Q: The target is the protein with UniProt accession Q56419.

Target sequence: MEGRTLEEVQEEVFKRHGVLVPKKELEDLAKALEEAGLLLTEKVEARLKEEEEKLKRERPMRLAGLSYPEGEREARAFLEAFRASYPGEGEEARVLLMPHLEPSRVPEVYGAALAALEKTPPPERIYLVGVAHRPLKEKAAALPVPFQTPFGPALPDLPALQALDALLPFELFNTPLAFREEHSLELPLFFLKGRFPEARVLPLLVARRSPELGEALKVVLRDFPGLLVLAVDLSHVGPRFGDTPLTRTLAEEARRRDLGFLERLAEGEPEAALAFLGANPTRIDGVEVVASLLPLLRERKGKVLAHRLDLEAPTLSAVGAGTLVL

Starting minibinder: GSEDLEEELEQAIEEAEELAEQVEEHEEAGRVDEAIRAYYRLVKELIHISEAARRLGDEELFERAWRESIKAHERATELYEETK

Structure prediction before any mutation:
Amino acid sequence: MEGRTLEEVQEEVFKRHGVLVPKKELEDLAKALEEAGLLLTEKVEARLKEEEEKLKRERPMRLAGLSYPEGEREARAFLEAFRASYPGEGEEARVLLMPHLEPSRVPEVYGAALAALEKTPPPERIYLVGVAHRPLKEKAAALPVPFQTPFGPALPDLPALQALDALLPFELFNTPLAFREEHSLELPLFFLKGRFPEARVLPLLVARRSPELGEALKVVLRDFPGLLVLAVDLSHVGPRFGDTPLTRTLAEEARRRDLGFLERLAEGEPEAALAFLGANPTRIDGVEVVASLLPLLRERKGKVLAHRLDLEAPTLSAVGAGTLVL
Amino acid sequence: GSEDLEEELEQAIEEAEELAEQVEEHEEAGRVDEAIRAYYRLVKELIHISEAARRLGDEELFERAWRESIKAHERATELYEETK
């Protein structure tokens, strides 16, 4: 019906059904449909605005009862089970790379992160940098509100967030709705808040490479010291990600690629790590995070604590996850 | 275009000058919270000046504006720590 006159519609109905519908009745129907469509648009817009206003006050749990327990007692037992799945010792982290993949799929990788946190003095604040899975209005964003957890609210570090925003050529507080379902912040935060209940948080998302963010964070971290956490996954391979079905050879290649990337980061050579990926093309979640934060990763040596390539047999696909301390 | 960037730069310089005056007034009056907010707005305008200068190829202004933004940011942080 797009672009047709009412007379054309009237003729078509007559040809098809043998009924001549008066032009006035078609005009009334078209007006009613137009009004109904406008009302639906207004309802959707009103609901989105309402959710946005709620997110300006707090970010509620979305994955409680799905990815981690809702109750505090059960959540603490959950943490201890994850720590136990990694038999090694951690090392002190000034920078921690950890996954945001479903925790039950890579328990020892999250356990390694907990082991690192055991060796890390409780920070005053945590710079939690995730990957935006929804579009942002800018290259990066923050949401300066409490994030709910089973361990109580993770309070925002408002002074540090304000200081960070001031050093950026764009408004940092720009896309609240992108945080509503963002698991790359919520899943790591569960573990971080469970271990550092007194730490405030800077919840940050990166959508596209932002060298400005890295330079600004270098200044802010000097003045507002804390733990920097890169909440990123590694290789994405197989048909679920637009590749051929996973084979043993492709899995071994993905594992080597993930470890080669992590090892170069551990040597304090983030540009070399990114160049290594360019020579071995694949999808790695969080490349934009590493590329944004180069000033914070250069010359910082550390250790790879864990890695798993999580196999998805039904989809012939896999996702890599790792724990790196710097 | 370059005309838009030059206009953007001029506007940012004017705003930075106004904010610098506001910072002085707030500090002299002991209005600490207002001074901190004015400092952070000044930092943001200095960053805009630095970025516009970089895109226009004015390296001297780019670097000077960046350094001034860091100085203003450090002063805001010092003032915050004094009242903490």

A: Every structure and binding outcome here is a computational prediction, not a measurement.

Q: Is binding lost with the binder edit S69A?

A: No, predicted binding improves, and this variant becomes the baseline. Position 69, on the binder's helix 3, makes no lasting contact with the target as serine or alanine, so contacts don't explain the gain. Alanine's greater preference for helices may steady the binder.

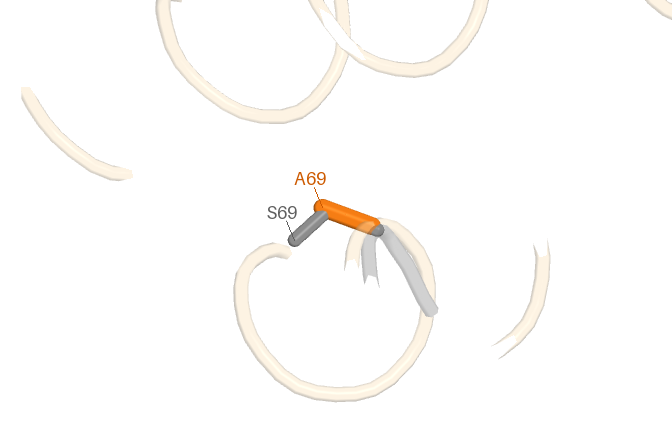
S69A is shown with the old side chain gray and the new one orange; target residues, otherwise blue, are too distant to appear. Throughout, dashed lines are the polar contacts of just the one model drawn; the description keeps to bonds found in a majority of the models.

Q: I need a binder at least as good as the baseline. Does Y40F clear that bar?

A: Yes, it matches it in the predictions, but is not kept. On helix 2, tyrosine lies against target Q162, A163 and A166. Phenylalanine retains both alanine contacts, suggesting that the ring matters more than the hydroxyl.

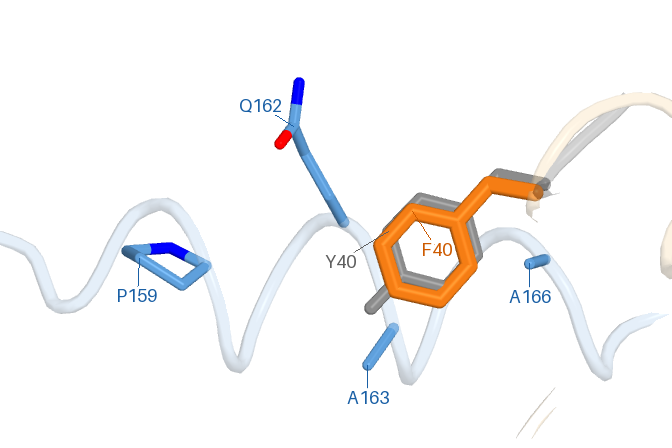
Y40F is shown beside target P159, Q162, A163 and A166.

Q: What does V43D do to binding?

A: It greatly weakens predicted binding, so valine stays. This helix 2 residue rests on target A166 and L167. With aspartate, the binder sits differently, and D43 forms a salt bridge with target R134. Burying a charge against the original nonpolar patch is probably too costly.

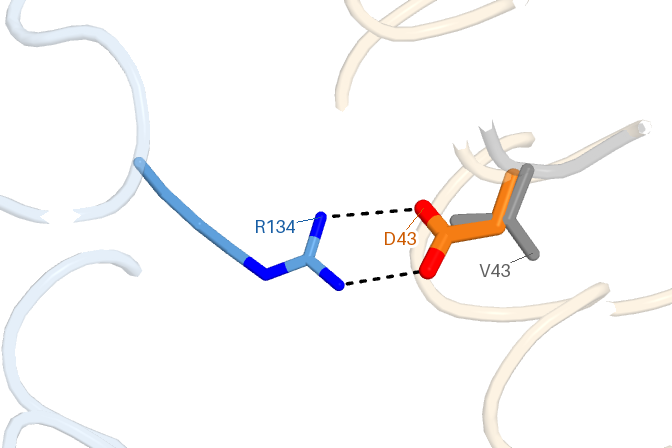
V43D is shown with target R134, the old binder overlaid on the new pose.

Q: Is this binder improved by H73N?

A: It appears not; modelled binding is far worse, and the edit is dropped. Histidine, on helix 3, hydrogen-bonds to the backbone of target A163 and presses against target L167. With asparagine, the binder cannot be placed reliably. The shorter amide may be unable to supply both the ring's reach and its packing.

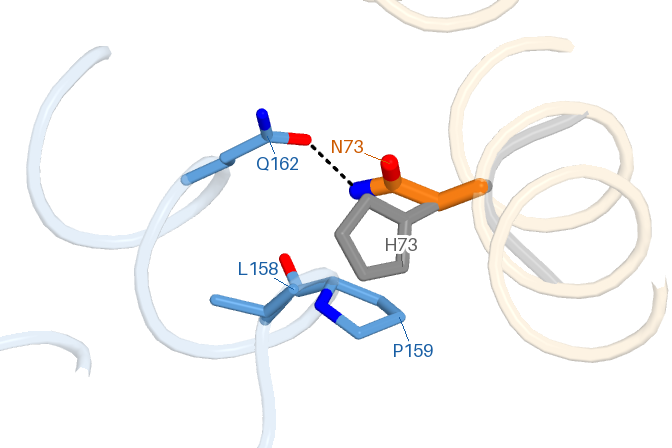
H73N is shown in an overlay with target L158, P159 and Q162.

Q: True or false: relative to the baseline, V43A with H48R would favor binding.

A: True, by a wide predicted margin, and both edits join the baseline. Alanine only grazes target A166, where valine met both A166 and L167. Farther along helix 2, arginine keeps histidine's contact with target P169 but loses the hydrogen bond to its backbone. These thinner contacts don't explain the gain, and the trial cannot separate the two edits.

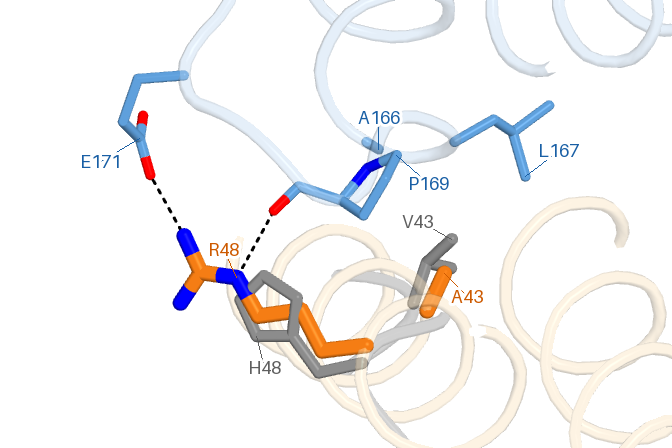
V43A and H48R are shown with target A166, L167, P169 and E171.

Q: Tell me whether W66F affects how the binder binds the target.

A: It doesn't appear to in the predictions, so tryptophan stays. Neither ring at this helix 3 position touches the target consistently, which may explain the tolerance. Binder I70 loses contact with target V219, and binder E74 its salt bridge to target R222, without evident cost.

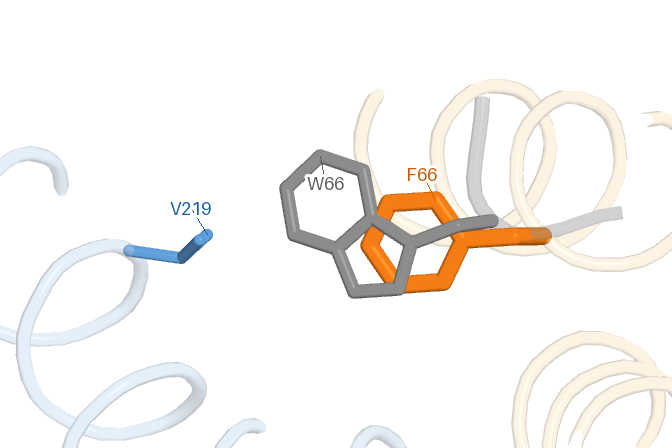
W66F is shown near target V219.

Q: Is binding lost with Y40W and T77S together?

A: Yes, predicted binding declines sharply, and neither is kept. Tryptophan adds target P159 to tyrosine's contacts. On helix 3, serine touches target D223, whereas threonine touched target F224. Binder H73 also trades its hydrogen bond to target A163 for one to D223. The larger ring may displace the helices, or threonine's methyl may be missed, but neither edit can be blamed alone.

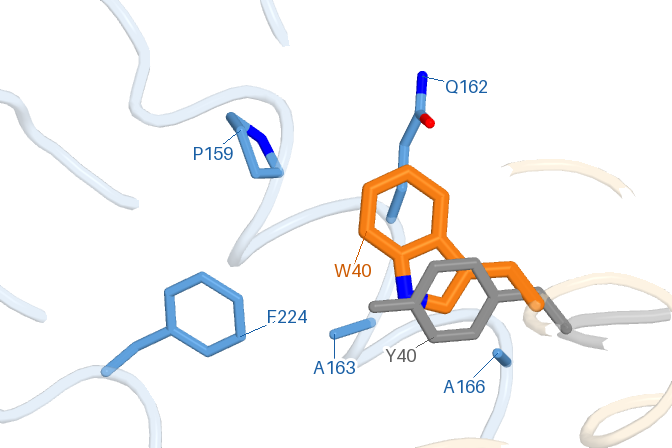
Y40W is shown with target P159, Q162, A163, A166 and F224.

Q: Does a variant with I47A and E74D at least equal the baseline?

A: Yes, it is predicted to surpass it, and both edits carry forward. Alanine on helix 2 keeps target L167 and L168 but gives up P169. Aspartate on helix 3 preserves the salt bridge to target R222, though it lies near the like charge of target D223. Binder W66 now meets target L167 and E215, and binder A43 settles against target A166. Shorter side chains may let the helices sit closer, though each edit's share is unknown.

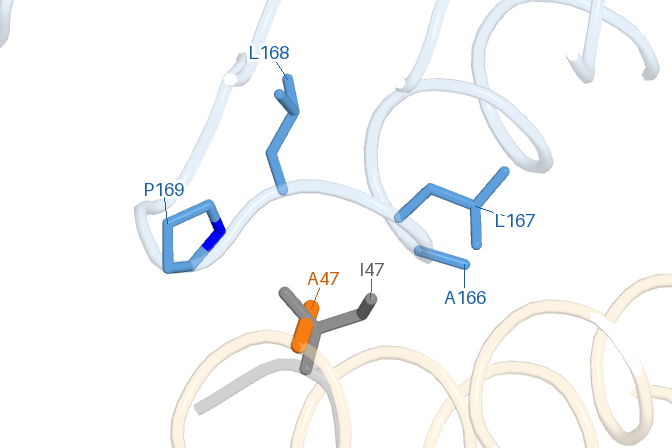
I47A is shown with target A166, L167, L168 and P169.

Q: What does T77N do to binding?

A: It weakens computed binding, so the baseline stands. Threonine lies against target D223 and F224. Asparagine still touches F224 and hydrogen-bonds to D223, while binder H73 loses target V219. The new bond probably fails to repay the cost of pulling a polar amide out of water beside an aromatic ring.

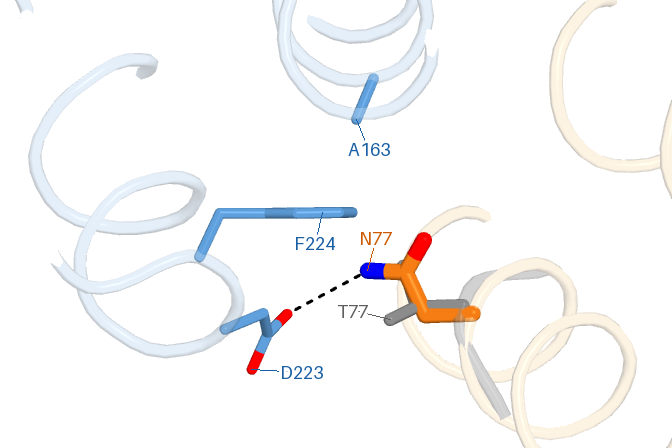
T77N is shown with target A163, D223 and F224.

Q: Is the binder improved by T77L?

A: It appears not; predicted binding is about the same, and threonine stays. Leucine touches the same target residues, D223 and F224, so the site seems to accept a larger nonpolar group without rewarding it.

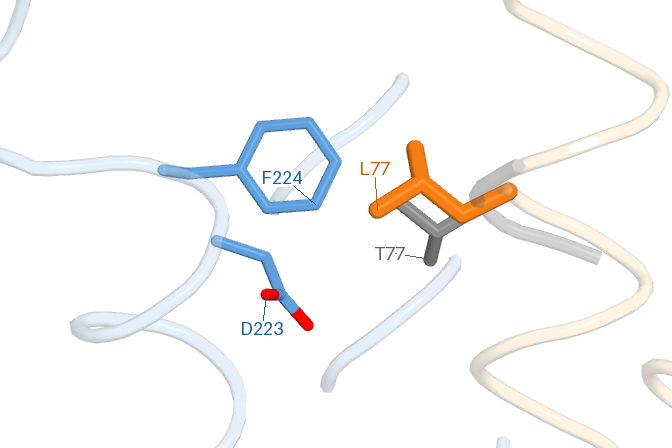
T77L is shown beside target D223 and F224.

Q: True or false: T77V would favor binding over the baseline.

A: True, according to the predictions, and valine enters the baseline. Its partners are again target D223 and F224. Valine has nearly threonine's shape, with a methyl replacing the hydroxyl. Since asparagine does worse and leucine only ties, the site probably prefers a side chain that is both nonpolar and compact.

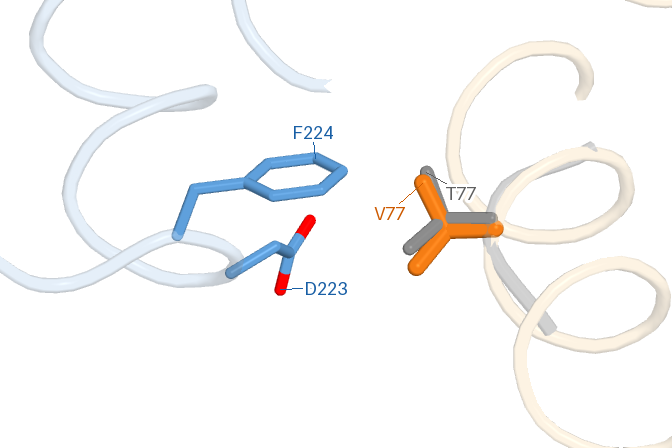
T77V is shown beside target D223 and F224.

Q: Tell me whether R48W with A69M affects binding.

A: It seems to: modelled binding weakens, and both are set aside. In this baseline, arginine rests on target P169 and forms a salt bridge with target E171. Tryptophan loses that bridge and only brushes the proline. Methionine reaches target L167 more fully than alanine, but binder W66 loses its contact there. The missing charge pair is a plausible cause, though competition for L167 could also contribute.

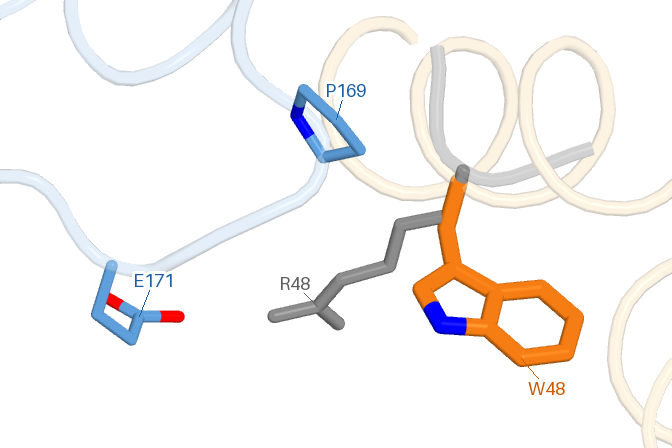
R48W is shown with target P169 and E171.

Q: Is binding lost with H73W?

A: Yes, predicted binding falls steeply, so histidine stays. By now it fits against target L167 and V219 and hydrogen-bonds to target D223. Tryptophan yields no dependable arrangement of the complex. With smaller asparagine also faring badly, the position seems to need histidine's particular size and hydrogen bonding.

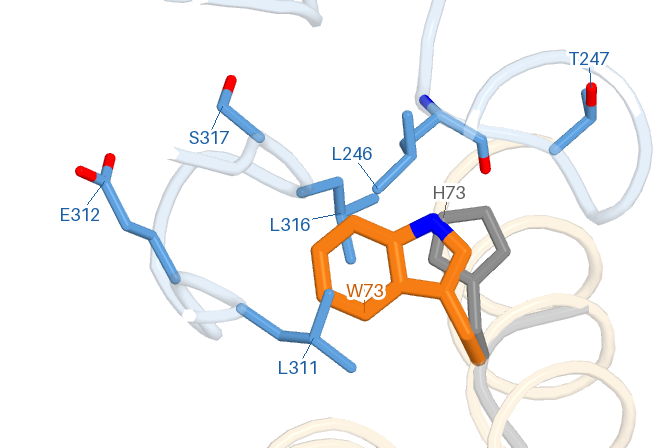
H73W is shown in an overlay with target L246, T247, L311, E312, L316 and S317.

Q: I still need to match the baseline. Does K44L with E51W clear that bar?

A: No, it is predicted to fall far short, and neither helix 2 edit is kept. Lysine forms a salt bridge with target D165 and hydrogen-bonds to the backbone of target D165, L168 and F170. Glutamate touches target P169 and E212, despite sharing the latter's charge. The variant has no trustworthy placement. Leucine cannot replace lysine's polar bonds, which is a likely cause, but tryptophan's bulk may hurt too.

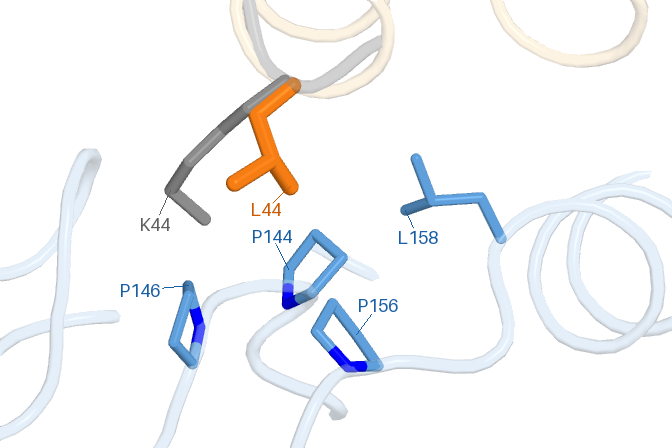
K44L is shown in an overlay with target P144, P146, P156 and L158.

Q: Which design is best overall?

A: The one carrying V43A, I47A, H48R, S69A, E74D and T77V. Its predicted binding is far better than the starting design's, and its interface is modelled with confidence.

Its sequence: GSEDLEEELEQAIEEAEELAEQVEEHEEAGRVDEAIRAYYRLAKELARISEAARRLGDEELFERAWREAIKAHDRAVELYEETK

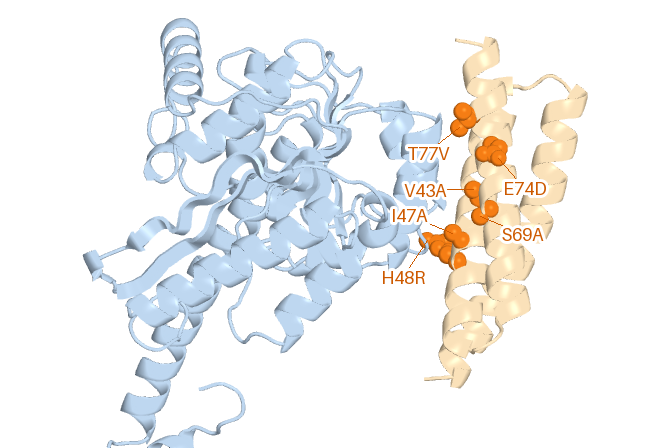
The whole complex is shown with the target pale blue, the binder pale orange and side chains that differ from the start as orange spheres.

Q: What does this target want from a binder?

A: The predictions favor two helices covering the nonpolar surface around target A166, L167, P169, V219 and F224, held by well-placed polar groups.

On binder helix 2, they favor tyrosine or phenylalanine at 40 and lysine at 44 to bond with the target's backbone. Alanines at 43 and 47 and arginine at 48, near target E171, also fare well, although the evidence for these and for lysine comes from paired edits. On helix 3, they favor alanine at 69, histidine at 73 and compact, nonpolar valine at 77, with an acidic residue at 74 facing target R222.

They disfavor a negative charge at 43, asparagine at 77, and asparagine or tryptophan at 73. Tryptophan at 40, 48 or 51 also deserves caution, since each appears in a pair that weakens predicted binding. Close fit seems to count for more here than added bulk.